A nanobody designed against a bacterial type-4 uracil-DNA glycosylase

Target, bacterial type-4 uracil-DNA glycosylase: MIDLSNKVSTCHKCPLAKMRRHVVFGEGDVNSDILLIGEAPGFHEDQRGKPFVGEAGQLLDKILAAINLNRKNLYITNVLKCRPPKNRDPEPYERAACFPILQKQIEIIKPKYILVLGRIAAHVLLNTSRPLSNLRNRVYRKYGALMVITYHPAALLRNANLKRDTWEDVQVFQKCFSGTYNGDVIDLDNL

Starting nanobody, numbered sequentially along the chain: DVQLVESGGGSVQAGGSLRLSCAASGRTVDFYHMAWFRQAPGKEREFVVAINLRDGSTSYADSVKGRFTISVDNAKDTVYLQMNSLKPEDTAVYYCAASVRDRRLRYFHLYWGLGTQVTVSS

Predicted structure:
Amino acid sequence: MIDLSNKVSTCHKCPLAKMRRHVVFGEGDVNSDILLIGEAPGFHEDQRGKPFVGEAGQLLDKILAAINLNRKNLYITNVLKCRPPKNRDPEPYERAACFPILQKQIEIIKPKYILVLGRIAAHVLLNTSRPLSNLRNRVYRKYGALMVITYHPAALLRNANLKRDTWEDVQVFQKCFSGTYNGDVIDLDNL
Amino acid sequence: DVQLVESGGGSVQAGGSLRLSCAASGRTVDFYHMAWFRQAPGKEREFVVAINLRDGSTSYADSVKGRFTISVDNAKDTVYLQMNSLKPEDTAVYYCAASVRDRRLRYFHLYWGLGTQVTVSS
Repeated sequence: MIDLSNKVSTCHKCPLAKMRRHVVFGEGDVNSDILLIGEAPGFHEDQRGKPFVGEAGQLLDKILAAINLNRKNLYITNVLKCRPPKNRDPEPYERAACFPILQKQIEIIKPKYILVLGRIAAHVLLNTSRPLSNLRNRVYRKYGALMVITYHPAALLRNANLKRDTWEDVQVFQKCFSGTYNGDVIDLDNL
Repeated sequence: DVQLVESGGGSVQAGGSLRLSCAASGRTVDFYHMAWFRQAPGKEREFVVAINLRDGSTSYADSVKGRFTISVDNAKDTVYLQMNSLKPEDTAVYYCAASVRDRRLRYFHLYWGLGTQVTVSS
């Protein structure tokens, strides 16, 4: 992981390298069974070189605490490691250029449980264009892990109506890593 | 469906030039970006260049800046990659990619070509 982080710290694989202040590679316990995947760095993440350190990150910490998780005991990253200008959605070719880094992180961590935060992350990981409302409220198997998809914390800051659905999704995620989930699993590894 | 077809690959000596083409086939769609990626043996696919078809702005990887030029035809359904001052490090399969904006679903699809081999010998 350290070697990959060092190589990525000077990455120029897409045009965002000229626009970012810092690479936001990821943070946490490389040996964790739990991996969180967001979309892209925002303003505060770009300034500090760390994922989820702004208002959305503070809300994420509260959500994690409510399901008995601490960010020190899991790994957090994004699909994109570089901030898009003005926090715009990443372009498809920017996602494609950066995705191999995330694939390597997944191979190194070998997580058992993945929580996917937001539409962009879900689209990249599932290779789909379906709305996030059609992708949540499910448990998937991909990369040998149980995967749950929910709204990004930044969306919750803008629309409190999403909080109930997000809470339901993270409770399902808690059942997964606690070993008490007994519902259906959509197996994407054996398609 | 949209299908992208690359052509113009081949073998050339270091310092030489090649011009790649990428033509869209199938139904006509309103492309938003077109891009080139490449994948060398044993390496991951990497970004080379993109063009925004709406405003003509371009973005180049540092490794090719000043040597490679992207352009499009007037119909915006064929993209070209002029590759000058080629180096052995440019040896790869080159892939064309295009994004289509689906305004009803407010997201973008990225379509890929099958790739064309470029080999640069010392």

All structures and changes in binding described here came from computation, not from measurement.

Design 1 introduced S99->N into CDR3 of the starting nanobody and was predicted to bind more weakly. Neither the small serine nor the longer, amide-bearing asparagine gave a complex that could be modelled reliably, so no contact could account for the difference. The starting sequence remained the running best.

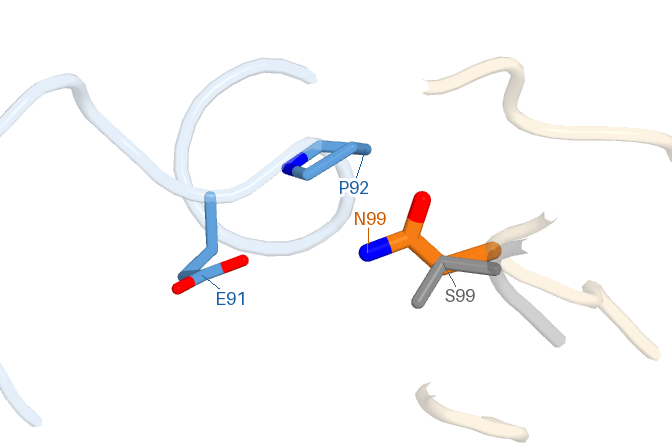
Close-up of S99->N with target E91 and P92, showing the old side chain in gray, the new one in orange and target residues in blue. Each close-up shows one of several predicted models, with close polar atoms joined by dashes; the text follows the consensus of the predictions, so the two can differ.

Design 2 carried L110->W, also in CDR3, and the modelled interaction became much stronger. The nanobody, previously without a dependable placement, now settled on the target. W110 lay against the helical target residues P92 and A96, and its backbone formed a hydrogen bond to N127 in a target loop. The broad indole ring probably covered the nonpolar proline and alanine surfaces better than leucine could. This design became the running best.

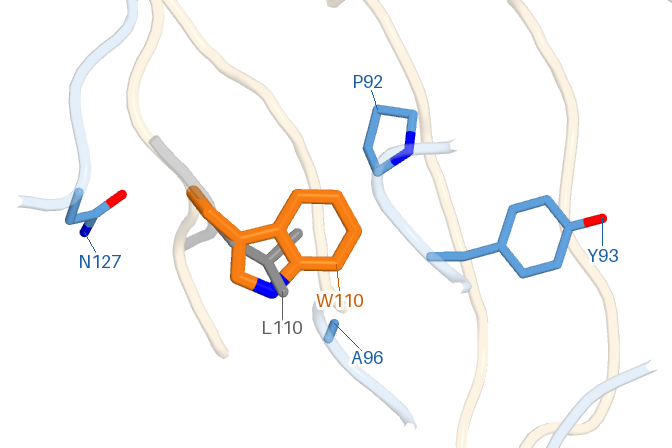
L110->W with target P92, Y93, A96 and N127, the old binder overlaid on the new pose.

In design 3, A50->I/H109->S sent computed binding sharply down, and the binder's position became uncertain. In the running best, A50 of CDR2 rested against target Y93, while H109 of CDR3 only grazed target N127 and T128. A branched isoleucine may have crowded the tyrosine, but the shortening of residue 109 could also have contributed. Both edits were dropped.

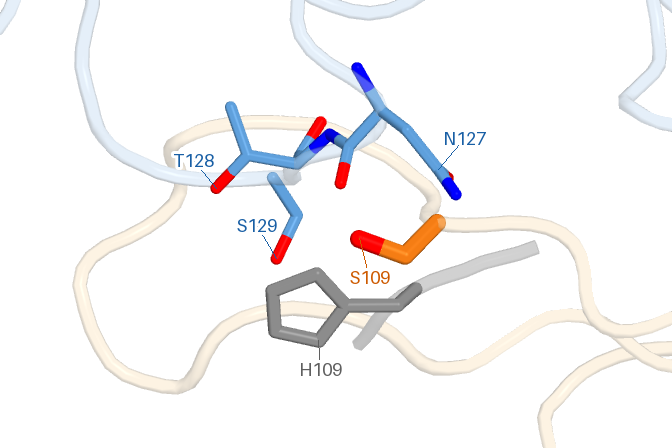
H109->S with target N127, T128 and S129, the variant overlaid on the earlier pose.

Design 4 made the single edit W110->I, which was predicted to weaken binding greatly. The fit against target P92 and A96 and the backbone bond to N127 gave way to an unreliable model. Isoleucine, like the original leucine, is hydrophobic but smaller than tryptophan and not flat, so hydrophobicity alone appeared insufficient here. W110 was retained.

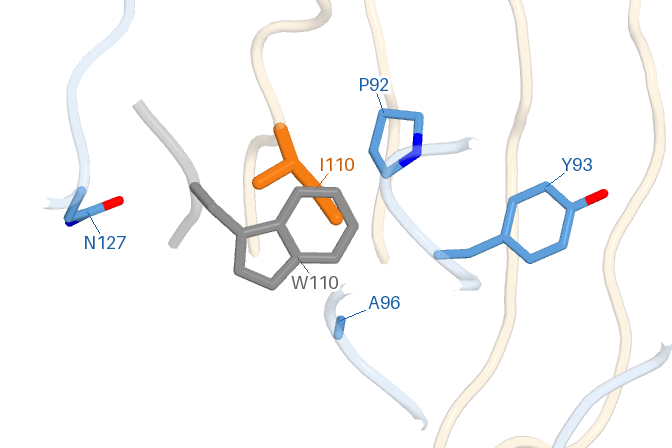
W110->I beside target P92, Y93, A96 and N127.

The pair H33->R/A50->L in design 5 was predicted to be highly damaging, leaving no well-defined complex. H33, in CDR1, had formed a hydrogen bond to target E91 and leaned on P92. Arginine could in principle pair with the glutamate, but its long, flexible chain may have been a poor substitute for a ring beside the proline. Leucine also added bulk where A50 had met target Y93. The two effects could not be separated, and neither edit was kept.

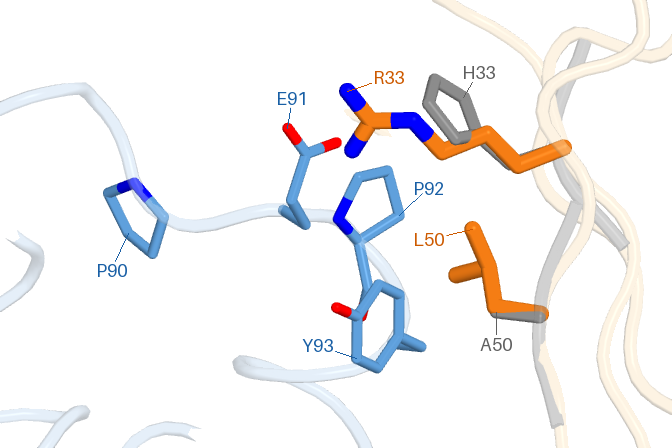
H33->R/A50->L with target P90, E91, P92 and Y93, the variant superimposed on the earlier pose.

Design 6 changed two adjacent CDR3 residues, Y107->S/F108->V, and was predicted to bind far more weakly. Y107 had lain along target S129, R130 and P131, and F108 had hydrogen-bonded through its backbone to S129. The variant could not be placed with confidence. Serine may have given up the tyrosine's broad contact without adequate compensation, while the beta-branched valine may have altered the shape of the loop. The running best was unchanged.

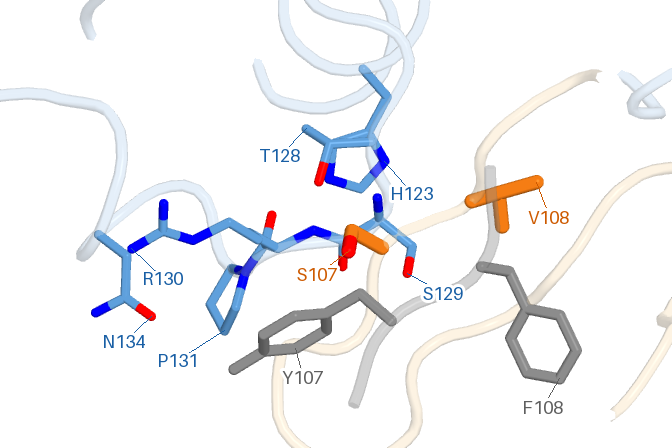
Y107->S/F108->V with target T128, S129, R130 and P131, the variant overlaid on the earlier pose.

With F108->Y/W110->L in design 7, the modelled interaction was much weaker and no trustworthy binding mode remained. The second edit restored the starting leucine, removing the indole from target P92 and A96. Design 2 had already isolated that exchange, so it was probably enough to explain the loss. Little could be learned about tyrosine at 108, where phenylalanine had bonded to target S129 through its backbone. The pair was discarded.

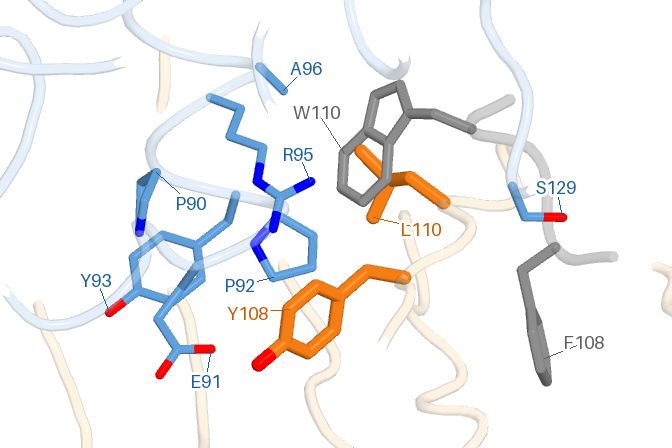
F108->Y/W110->L with target P92, Y93, A96 and S129.

Design 8 combined A50->E/H109->N, and computed binding fell steeply. The model no longer defined where the nanobody sat. Glutamate put a larger, charged group where a methyl had met target Y93, in the neighborhood of the acidic target E91, and asparagine removed the ring that had brushed target N127 and T128. Crowding or charge repulsion at 50 was plausible but unproven. Neither edit went forward.

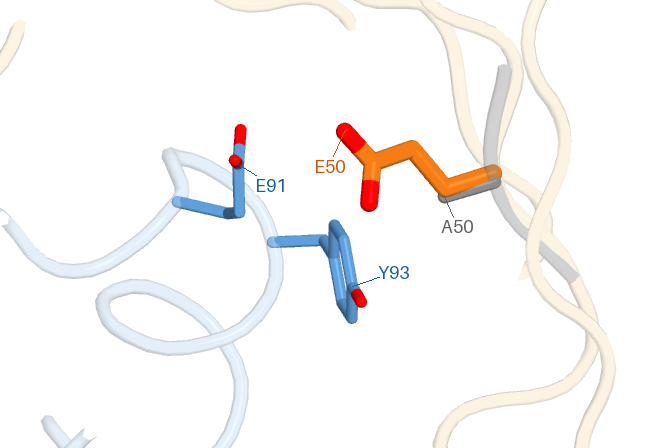
A50->E with target E91 and Y93, the variant superimposed on the earlier pose.

For design 9, A50->L/Y107->R was predicted to weaken binding severely, again without a reliable complex. Arginine replaced a ring that had lain against target S129, R130 and P131, and may have been repelled by the like charge of R130. Leucine may meanwhile have crowded target Y93. Each enlargement of A50 had accompanied a large predicted loss, though always alongside another edit. Design 2 stayed the running best.

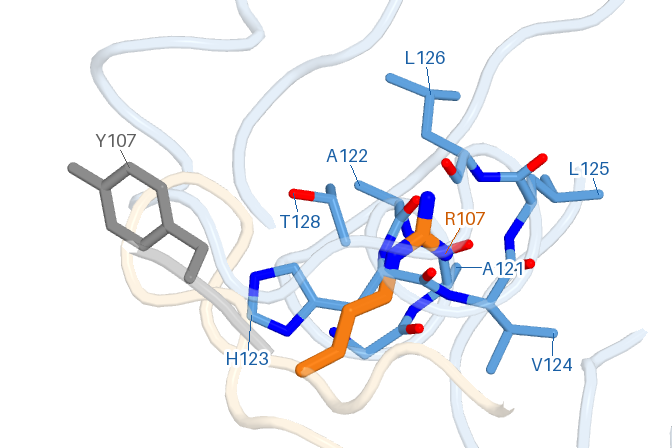
Y107->R with target residues I120 to L126 and T128, the variant overlaid on the earlier pose.

Design 10, S59->R/Y107->F, was predicted to bind much more weakly and had no dependable placement. S59, in CDR2, had made a hydrogen bond to target Y93, and arginine replaced its short hydroxyl side chain with a long one ending in a bulky guanidinium group. Phenylalanine kept the ring that had met target S129, R130 and P131 but lacked the hydroxyl. The earlier contacts did not show which edit mattered more, and both were set aside.

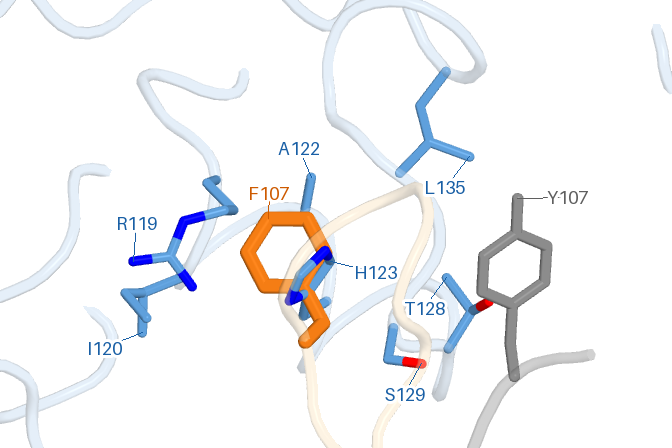
Y107->F with target H123, T128 and S129 among the residues drawn, the variant overlaid on the earlier pose.

Design 11 carried H33->Y/Y107->D, and computed binding rose substantially. Y33 preserved the hydrogen bond to target E91 and the contact with P92, and its larger ring also reached Y93. D107 exchanged the tyrosine's contacts along target S129 to P131 for close contact with T128 and hydrogen bonds to T128 and S129, including the S129 backbone. A short carboxylate seemed well suited to the hydroxyl and amide donors of this loop. Elsewhere, binder H109 gained a hydrogen bond to the backbone of target N127, while binder S59 lost its bond to Y93. The gain could not be assigned to either edit alone, and both entered the new running best.

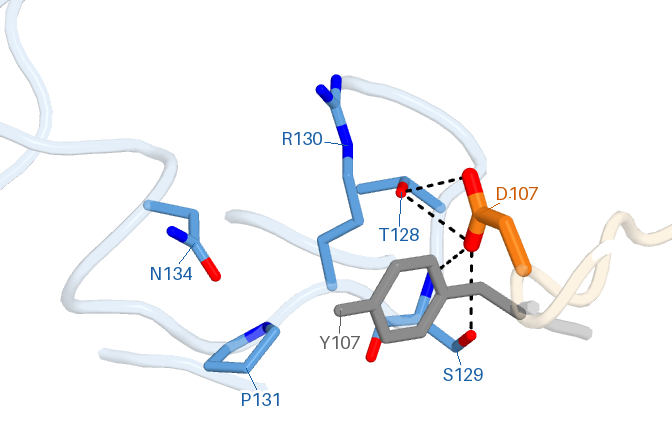
Y107->D with target T128, S129, R130, P131 and N134.

In design 12, Y33->D/D107->T was predicted to be very damaging, and the complex could no longer be modelled with confidence. Aspartate at 33 removed the ring from target P92 and Y93 and put a negative charge where tyrosine had bonded to the acidic E91. Threonine at 107 removed the carboxylate that had engaged target T128 and S129. Either change could plausibly have disrupted the interface, and design 11 remained the running best.

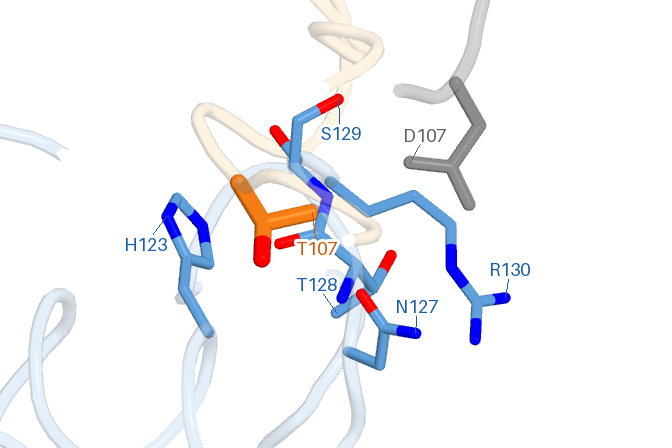
D107->T with target N127, T128, S129 and R130, the variant superimposed on the earlier pose.

Design 13 introduced S59->K/F108->S and was predicted to bind more tightly. S59 had touched only target Y93, whereas K59 lay against both Y93 and the helical P15, probably through the hydrocarbon part of its side chain. S108 kept the backbone hydrogen bond to target S129, suggesting that this bond did not need the phenyl ring. Binder D107 also came into close contact with target R130. The two edits were not tested separately, and they were carried forward together as the running best.

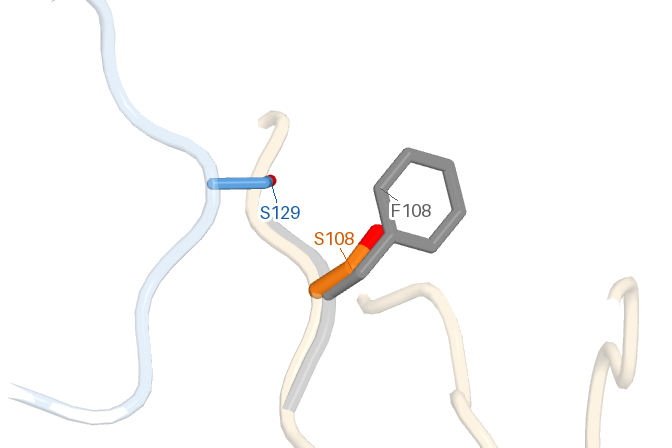
F108->S beside target S129.

Design 14 consisted of Y33->F alone, and the modelled interaction got weaker. Phenylalanine still rested on target P92 and Y93, but the hydrogen bond to E91 disappeared. Because the edit removed only a hydroxyl, it suggested that this donor contributed beyond the fit of the ring. Y33 was kept.

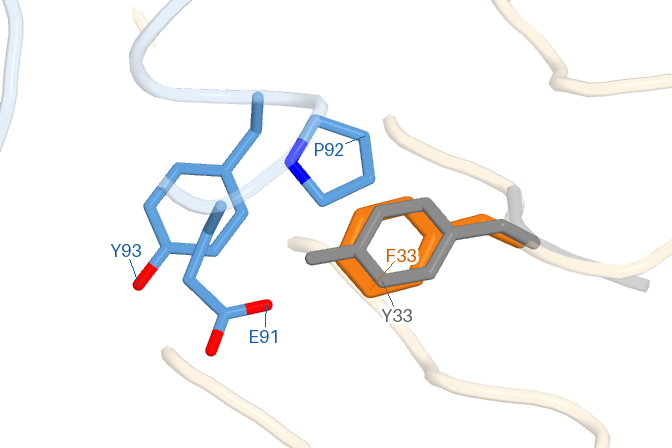
Y33->F with target E91, P92 and Y93.

The edit in design 15, H109->R, was predicted to be tolerated, with essentially no change in binding. Histidine's hydrogen bond to the backbone of target N127 was replaced by simple contact between the arginine and N127, and the backbone of binder L105 gained a hydrogen bond to target R130. These changes may have offset each other. With no clear advantage, the edit was not adopted.

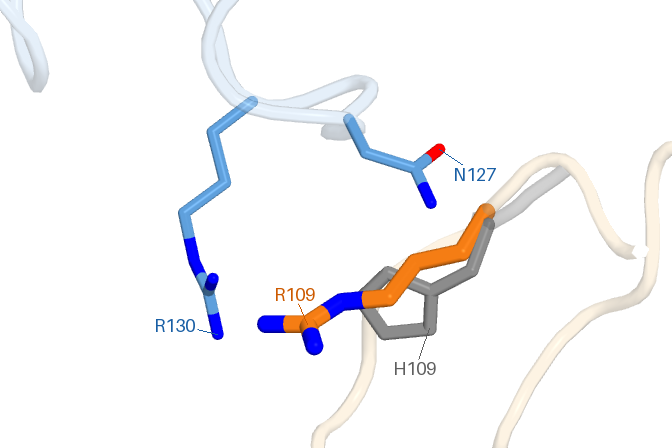
H109->R with target N127 and R130.

Design 16 paired Y33->F with D107->S, and computed binding went down markedly. F33 lacked the bond to target E91 and now touched only P92. In the running best, D107 had made a salt bridge with target R130 in addition to its hydrogen bonds. S107 still bonded to T128 and the S129 backbone, but lost the salt bridge, the other bond to S129 and the close contact with T128 and R130. Binder W112 also parted from target A96. Since Y33->F alone had cost less, the further loss pointed to the carboxylate at 107. Both edits were rejected.

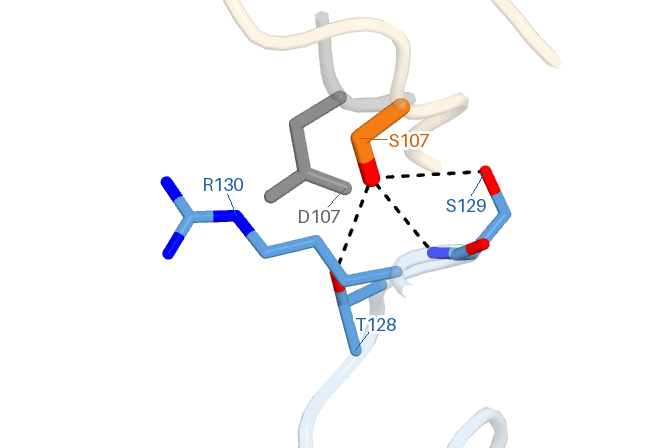
D107->S with target T128, S129 and R130.

The best design overall was design 13, which differed from the start by H33->Y/S59->K/Y107->D/F108->S/L110->W. It was predicted to bind far more tightly than the starting nanobody, with a confidently modelled interface.

Its sequence: DVQLVESGGGSVQAGGSLRLSCAASGRTVDFYYMAWFRQAPGKEREFVVAINLRDGSTKYADSVKGRFTISVDNAKDTVYLQMNSLKPEDTAVYYCAASVRDRRLRDSHWYWGLGTQVTVSS

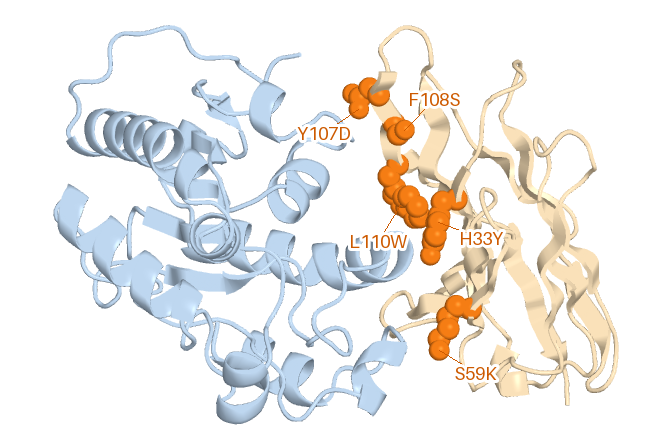
The whole final complex, with the target in pale blue, the binder in pale orange and side chains that differ from the start as orange spheres.

The predictions favored a binder that covered the target helix at P92, Y93, A96 and A97 with aromatic side chains and met the N127 to R130 loop with polar groups. The clearest preferences were for tryptophan at binder position 110, over P92 and A96; a ring with a hydrogen-bond donor at 33, where tyrosine reached E91; and a short acid at 107, facing T128, S129 and R130. Lysine at 59, against P15 and Y93, and serine at 108, bonding through its backbone, were favored as a pair. Position 109 accepted histidine or arginine. Framework residues, none of them edited, completed the modelled interface: binder F37 and W112 lay on the same helix, E44 and E46 met target K13, F47 contacted K13 to P15 and Y93, and D62 formed a salt bridge with K18.

The predictions argued against leucine or isoleucine at 110, loss of the hydroxyl at 33 and loss of the charge at 107. Larger residues at 50, arginine or aspartate at 33, arginine at 59 or 107, and serine or asparagine at 109 were also disfavored, but less certainly, because each appeared only alongside another edit.